# A minibinder against ribosomal protein uL23

A phenylalanine in the C-terminal loop of bacterial uL23, a protein of the large ribosomal subunit, offers an aromatic ring for a binder to pack around. Here an 89-residue helical minibinder addresses that loop and the neighbouring surface.

Target sequence: MHKEKLYTLIKSPMITEKSARAADLNKQYVFKVDLDSNKREIKKAVEELFKVEVLKVTTSIVKGKTKRNRFGTYKRSDYKKAFVTLGKDSEIQFEGIN

Starting binder: SDSEFIEEVREKLEEMKGGDKKELKENFKRIMRDLREMIKGKPNKAELEIILIEFAISFFRAFVDDEKRDELFDKMQEYLDELERLASQ

Modelled complex:
């Protein structure tokens, strides 16, 4: 790696602006990540990109549902959530790129 | 002011798009350091940090994907707009 995977594995934070205070206080963040990623890769990516200590990663796959609208049916893509707990003294930094 | 600083960042983003990877990395690190300093002490710092995370994720992707670089830099500009709006609250 695989720097390309490191830089692309985490797709977005999944918390809102209003919930950010709770995330910061509890040092818990939720990210949308690549479906084919595992906990070890997610831990490494978060630690390397944001220069933090990661204490715990759990994951959950959200299945795409078949939805119906006035034009027909379609299926949403599956995605993976990563629930990341940071160390108590960790502060997210952005100097992880090398 | 915050607005003047954000405008400087917008200009820097546009300038750095054509740079090599070393220049992109150095400019990005400086920008993030300065943006973190700007939001320091603000009552809504936690919310502003989420925007910085989105900004950084867009950059990381643009750094390795030349084909999407322009699109991702446009997203970074949109995050600066949101940052400016929320920082003024």
């Amino acid at each position: 790696m695989h720097k390309e995977k490191l830089y692309t594995l985490i797709k977005s934070p999944m918390i809102t602006e209003k919930s950010a205070r709770a995330a910061d206080l509890n040092k818990q963040y939720v990210f949308k990540v690549d479906l084919d990623s595992n906990k070890r890769e997610i831990k490494k990516a978060v630690e390397e990109l944001f220069k933090v200590e990661v204490l715990k990663v759990t994951t959950s796959i959200v299945k795409g549902k078949t939805k119906r609208n006035r034009f027909g049916t379609y299926k949403r893509s599956d995605y993976k959530k990563a629930f990341v707990t940071l160390g108590k003294d960790s502060e997210i930094q952005f100097e992880g790129i090398n | 002011s915050d607005s003047e600083f954000i405008e400087e960042v917008r200009e820097k983003l546009e300038e750095m798009k054509g740079g090599d990877k070393k220049e992109l990395k150095e400019n990005f690190k400086r920008i993030m350091r300065d943006l973190r300093e700007m939001i320091k002490g603000k009552p809504n710092k936690a919310e502003l940090e989420i925007i910085l995370i989105e900004f950084a994720i867009s950059f990381f992707r643009a750094f390795v994907d030349d084909e999407k670089r322009d699109e991702l830099f446009d997203k970074m500009q949109e995050y600066l707009d949101e940052l400016e709006r929320l920082a003024s609250q």

All structures and changes in binding are computed, and none has been checked by experiment. Substitutions are always in the binder, and each trial modifies the reference, the best design so far.

## Trial 1: Glu54Lys and Glu82Lys

Glu54 rests on target Pro13, and Glu82 lies near the like-charged target Glu17. The double variant is predicted to fall far short of the reference and is dropped. It has no reliable pose, so any benefit from relieving the repulsion at Glu17 cannot be seen.

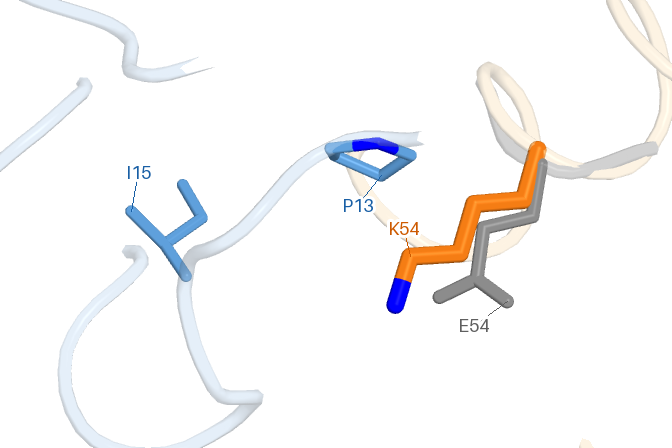
Glu54Lys, overlaid on the reference pose near target Pro13 and Ile15, with the old side chain gray, the new one orange and target residues blue. The close-ups each come from a single predicted structure, whose polar contacts are dashed; only those that persist from model to model count as bonds in the text.

## Trial 2: Glu47Leu, Glu54Ser and Phe60Lys

Glu47 touches target Glu17 and pairs with Arg21, Glu54 meets Pro13, and Phe60 lies against target Tyr7, Leu49, Phe50 and Ile97. The substitutions seem to leave predicted affinity intact, and the reference stands. Leu47 reaches Ala20, Ser54 keeps Pro13, and Lys60 retains Tyr7 while hydrogen-bonding to the backbone of Leu49 and Gly96. Those bonds may offset the lost packing.

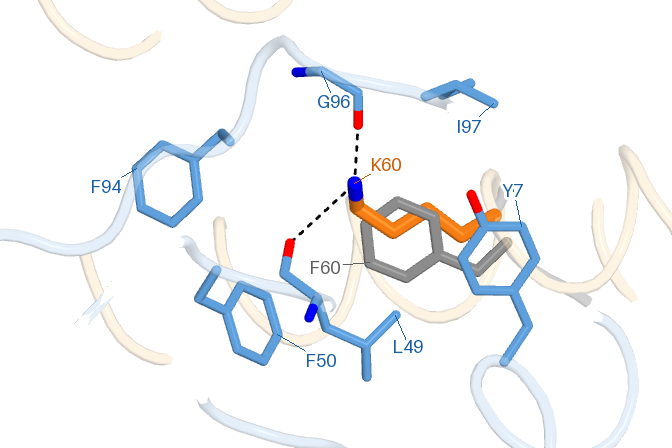
Phe60Lys with target Tyr7, Leu49, Phe50, Gly96 and Ile97.

## Trial 3: Met32Leu, Ala46Leu and Glu54Lys

Met32 contacts target Phe94, Ala46 sits against Ala20 and Arg21, and Glu54 against Pro13. The combination appears to impair modelled binding and is not kept. The binder docks differently, with Leu32 on target Ile15, Leu46 on Tyr7 and Lys54 bonded to the Ile92 backbone. Leucine may be too large for the original place of Ala46.

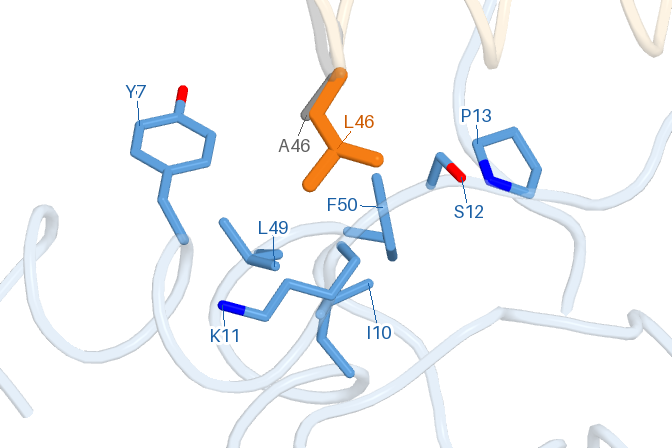
Ala46Leu near target Tyr7, Pro13 and Leu49, with the old binder overlaid on the new pose.

## Trial 4: Phe28Leu, Glu49Arg and Glu54Arg

Phe28 grazes target Phe94 and Ile97, Glu49 sits near the acidic Asp24 and Glu91, and Glu54 touches Pro13. The predictions suggest a far less potent binder, which is discarded. No dependable pose emerges. Arginine should complement the two target acids, so the cause may be its bulk or the other substitutions.

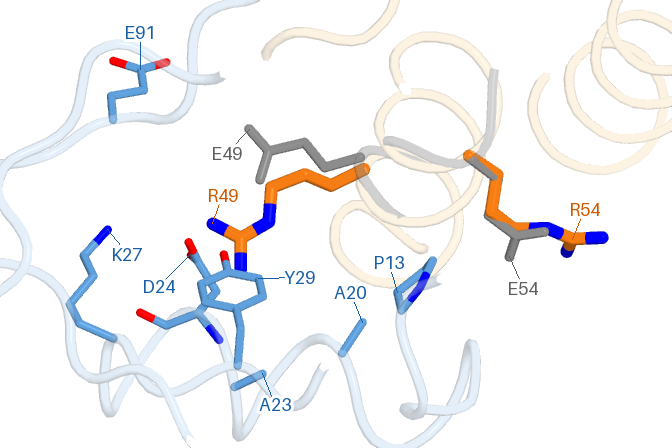
Glu49Arg and Glu54Arg, overlaid on the reference pose near target Pro13, Asp24 and Glu91.

## Trial 5: Phe28Tyr and Ile51Tyr

Phe28 only brushes target Phe94 and Ile97, and Ile51 only brushes Glu17. This variant outperforms the reference in predicted binding and replaces it. Tyr28 packs against both loop residues and hydrogen-bonds to the Phe94 backbone, while Tyr51 reaches target Ile15. Both plausibly help by turning marginal contacts into firm ones. Binder Glu49 also gains a hydrogen bond to target Tyr29.

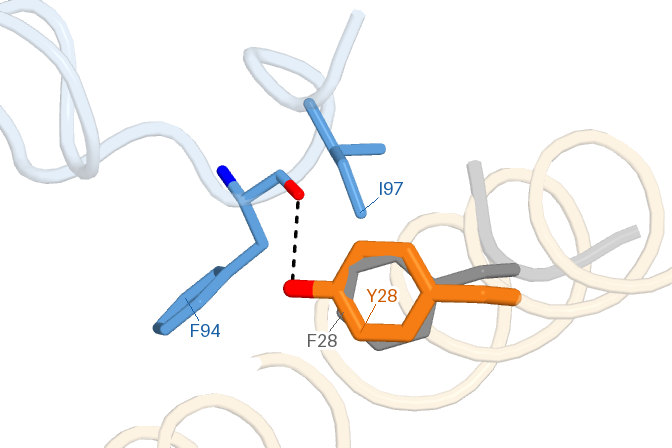
Phe28Tyr beside target Phe94 and Ile97.

## Trial 6: Arg36Gln and Phe60Tyr

Arg36 now pairs with target Glu91 and bonds to the Ile92 backbone, and Phe60 covers target Tyr7, Leu49, Phe50 and Ile97. Computed affinity seems unchanged, so neither substitution is adopted. Gln36 keeps the backbone bond and trades the salt bridge for contact with Phe94. Tyr60 gives up Phe50 but bonds to the Leu49 backbone. The exchanges may roughly cancel.

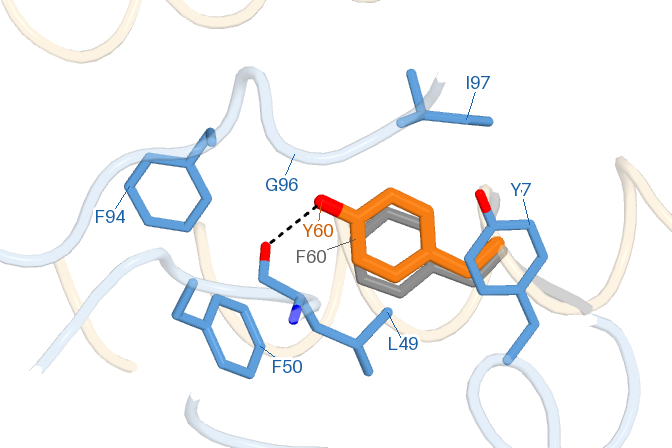
Phe60Tyr among target Tyr7, Leu49, Phe50 and Ile97.

## Trial 7: Ile53Phe, Ala56Ile and Ile57Asn

Ile53 nestles among target Pro13, Tyr29, Ile92 and Phe94. Ala56 touches Phe94, and Ile57 meets target Ile10, Ser12 and Phe31. The set appears to impair predicted binding severely and is rejected. The model finds no convincing pose, perhaps because two larger side chains crowd the centre while asparagine puts an amide against a mostly nonpolar surface.

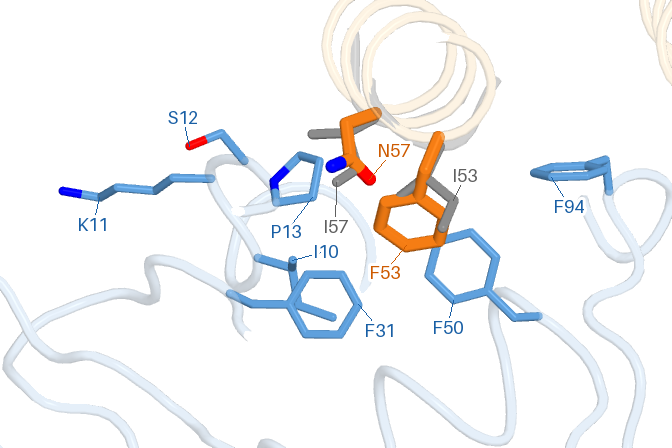
Ile53Phe and Ile57Asn, overlaid on the reference pose near target Ile10, Pro13, Phe31 and Phe94.

## Trial 8: Glu54Phe and Phe59Trp

Glu54 contacts target Pro13 and Ile15, and Phe59 contacts Ile97. These substitutions may make the binder far less potent, according to the model, and are left behind. Phe54 spreads over target Ser12, Pro13 and Phe31, but Trp59 hardly reaches Ile97. Binder Tyr28 and Glu49 lose their hydrogen bonds, suggesting that the added bulk disturbs the fit elsewhere.

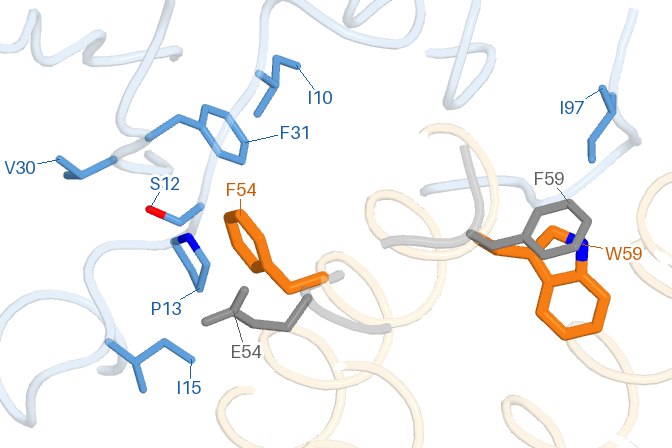
Glu54Phe and Phe59Trp with target Ser12, Pro13, Phe31 and Ile97.

## Trial 9: Tyr28Arg and Phe63His

Tyr28 engages target Phe94 and Ile97, and Phe63 lies on Tyr7 and Ile97. The variant matches the reference in predicted binding without displacing it. Arg28 bonds to the backbone of target Glu95, and His63 keeps only Tyr7. Several contacts with Ile97 disappear, so this edge of the site seems to allow some rearrangement.

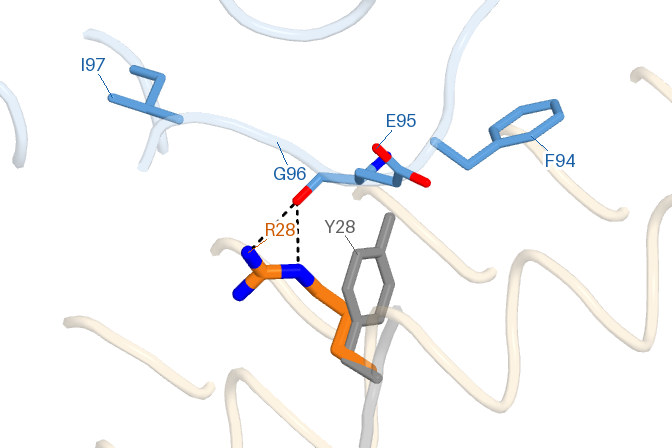
Tyr28Arg beside target Phe94, Glu95, Gly96 and Ile97.

## Trial 10: Arg36Gln and Asn44Arg

Arg36 holds target Glu91 and the Ile92 backbone, whereas Asn44, in a binder loop, has no stable partner. The pair seems to enhance predicted affinity greatly, giving a new reference. Gln36 again bonds to Ile92 and touches Phe94, and binder Ile53 gains target Phe31, although Tyr28 loses its hydrogen bond. Arg44 makes no lasting contact, so the contacts do not explain a gain this large. Its positive charge may suit the nearby target acids, but neither substitution is tested alone.

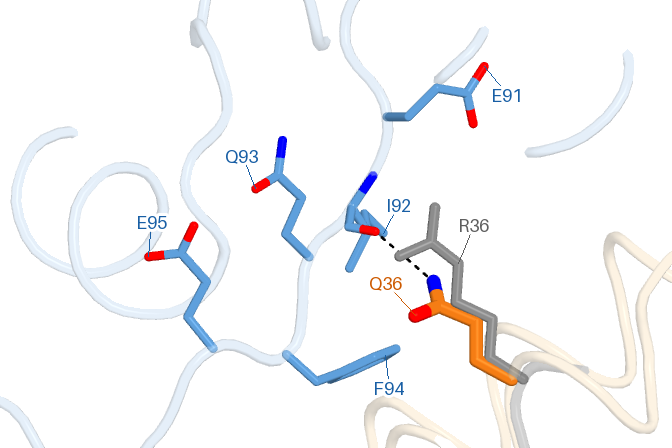
Arg36Gln beside target Glu91, Ile92 and Phe94.

## Trial 11: Gln36Phe and Ile53Tyr

Gln36 meets the target Ile92 backbone and Phe94, and Ile53 is enclosed by target Pro13, Tyr29, Phe31, Phe50, Ile92 and Phe94. Modelled binding appears badly impaired, and the reference stays. No credible pose is found. Phenylalanine cannot make the glutamine's hydrogen bond, and tyrosine probably overfills the pocket around position 53.

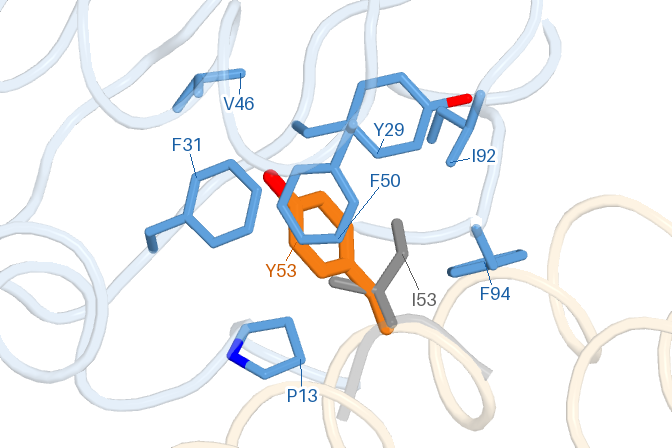
Ile53Tyr, overlaid on the reference pose among target Pro13, Tyr29, Phe31, Phe50, Ile92 and Phe94.

## Trial 12: Glu54Asp and Phe59Pro

Glu54 lies on target Pro13, while Phe59 now just skims Ile97. The resulting binder is expected to be far less potent and is set aside. Asp54 touches Pro13 and Ile15, Pro59 has no steady partner, and binder Ile57 loses target Ile10 and Ser12. Proline lacks the backbone NH that a helix needs and may distort helix 3, the main binding helix.

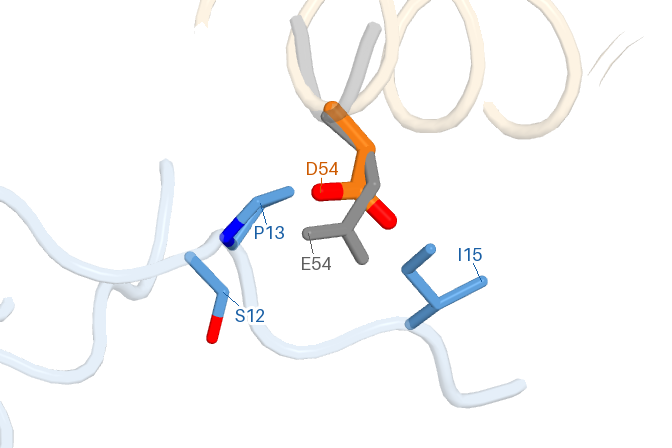
Glu54Asp near target Ser12, Pro13 and Ile15.

## Trial 13: Tyr28Phe and Tyr79His

Tyr28 rests against target Phe94, Gly96 and Ile97, and Tyr79 has no regular target contact. This binder equals the reference in predicted binding and is not carried forward. Phe28 keeps only Phe94, but binder Lys29 and Phe59 regain Ile97, and His79 stays clear. The hydroxyl at position 28, which makes no hydrogen bond to the target in this reference, seems dispensable here.

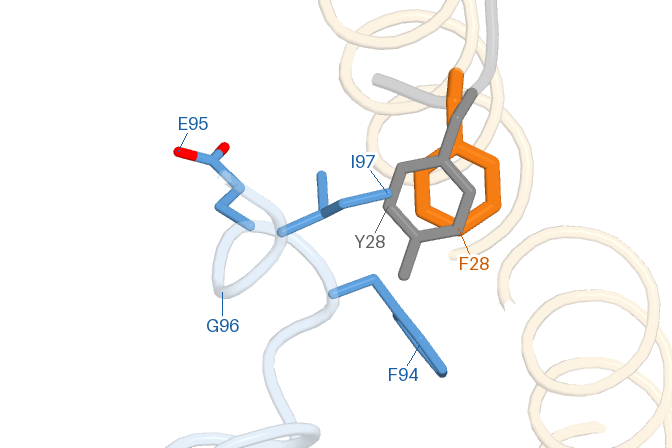
Tyr28Phe beside target Phe94, Gly96 and Ile97.

## Trial 14: Tyr28His and Glu54Leu

Tyr28 lines the target loop at Phe94, Gly96 and Ile97, and Glu54 touches Pro13. The pair seems to diminish computed affinity sharply and is dropped. There is no trustworthy pose to inspect. Since both arginine and phenylalanine are tolerated at position 28, suspicion falls more on Leu54, though this is only an inference.

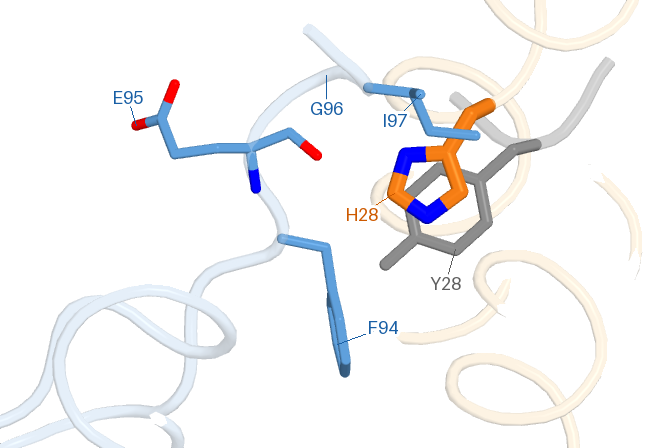
Tyr28His beside target Phe94, Gly96 and Ile97.

## Trial 15: Tyr51Phe and Ile53Ala

Tyr51 contacts target Ile15, and Ile53 fills the pocket between Pro13 and Phe94. Predicted binding appears to suffer greatly, and the reference is retained. Phe51 loses steady contact, and Ala53 scarcely reaches Pro13 and Phe94. An emptied hydrophobic pocket is a likely cause. Together with the aromatic variants, this suggests that position 53 needs a side chain of intermediate size.

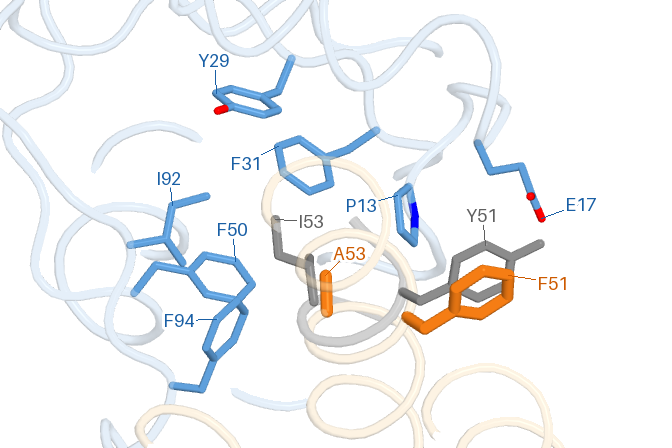
Ile53Ala and Tyr51Phe with target Pro13, Glu17, Phe31 and Phe94.

## Trial 16: Lys25Ala, Glu54Asp and Phe60Lys

Lys25 lies along target Ile97 and Asn98, Glu54 on Pro13, and Phe60 on target Tyr7, Leu49, Phe50 and Ile97. The model suggests a less potent binder, which is not kept. Ala25 loses Asn98, Asp54 adds Ile15, and Lys60 trades Phe50 for a bond to the Leu49 backbone. Binder Tyr28 also leaves Phe94. Lys60 is tolerated in trial 2, so the other substitutions may matter more.

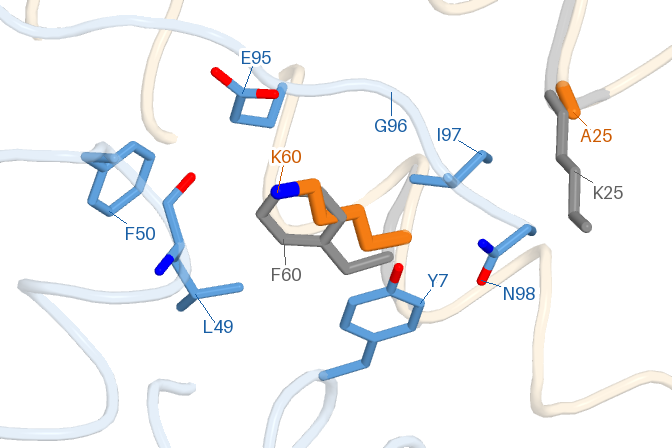
Phe60Lys and Lys25Ala with target Tyr7, Leu49, Ile97 and Asn98.

## Trial 17: Met32Val, Glu49Lys and Glu78Lys

Met32 touches target Phe94. Glu49 bonds to target Tyr29 and contacts Ile92, but sits near the like-charged Glu91. Glu78 has no stable partner. The variant outperforms the reference in predicted binding and takes its place. Lys49 forms salt bridges with target Asp24 and Glu91, Val32 meets Phe94 and Glu95, and Lys78 stays free. Binder Tyr28 and Lys29 also bond to the target loop's backbone. Turning repulsion into attraction at position 49 is the most plausible reason, although no variant isolates it.

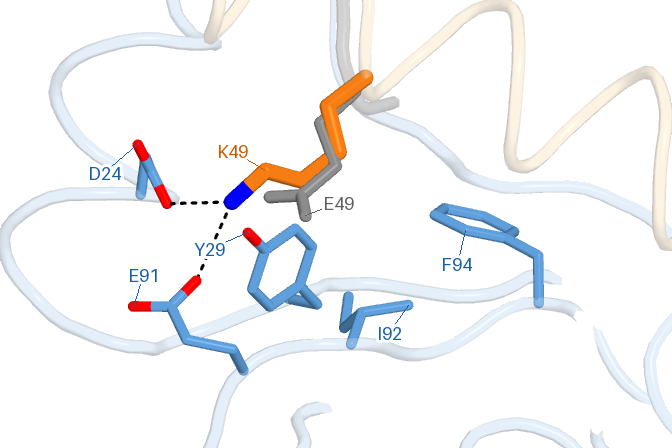
Glu49Lys with target Asp24, Tyr29 and Glu91.

## Trial 18: Lys49His, Phe59Met and Phe60Met

Lys49 bridges target Asp24 and Glu91, Phe59 touches Ile97, and Phe60 covers target Tyr7, Leu49, Phe50 and Ile97. The substitutions seem to cut predicted affinity steeply and are rejected. No reliable pose remains. Histidine, short and mostly neutral, probably cannot hold both salt bridges, and flexible methionines may replace the two rings poorly.

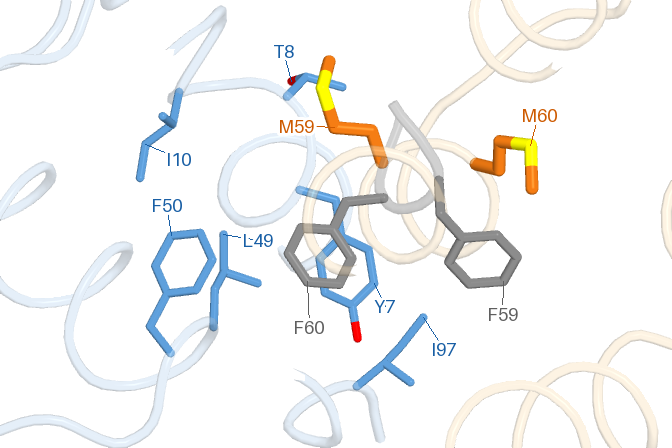
Phe60Met and Phe59Met, overlaid on the reference pose near target Tyr7, Leu49, Phe50 and Ile97.

## The resulting design

The best design comes from trial 17 and carries Phe28Tyr, Met32Val, Arg36Gln, Asn44Arg, Glu49Lys, Ile51Tyr and Glu78Lys. It is predicted to bind far better than the starting binder, with a confidently modelled interface.

Final binder: SDSEFIEEVREKLEEMKGGDKKELKENYKRIVRDLQEMIKGKPRKAELKIYLIEFAISFFRAFVDDEKRDELFDKMQKYLDELERLASQ

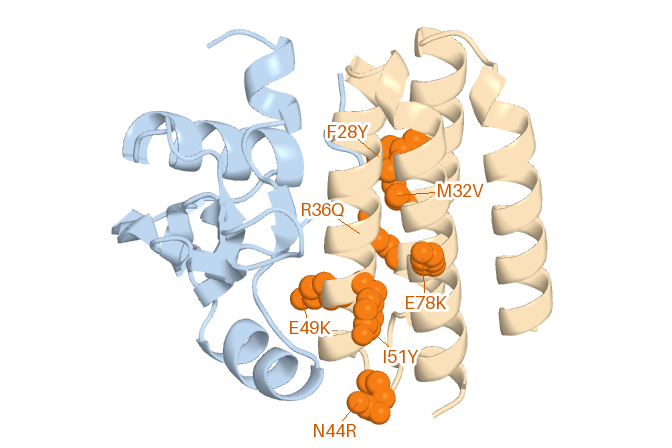
The whole final complex, with the target pale blue, the binder pale orange and side chains that differ from the start as orange spheres.

## What the target wants

The predictions favor a closely fitted hydrophobic centre on binder helix 3. Ile53 occupies the pocket formed by target Pro13, Tyr29, Ile92 and Phe94, flanked by binder Ile50 and Ile57. Binder Phe60 covers the patch around target Tyr7 and Phe50, though tyrosine or lysine can serve there with a backbone hydrogen bond.

Along the target's C-terminal loop, they favor packing around Phe94 and Ile97 combined with hydrogen bonds to the backbone, supplied by binder Tyr28, Lys29 and Gln36. The target's acidic rim suits positive charge. In the final model binder Lys49 pairs with Asp24 and Glu91, while binder Arg44 and Arg85 pair with Glu17, which also hydrogen-bonds to Tyr51.

The predictions disfavor aromatic residues or alanine at binder position 53, proline within helix 3 and possibly extra bulk at position 46. Glu54 is best left alone, since only serine replaces it without a predicted loss. Every trial combines substitutions, so these preferences remain inferences.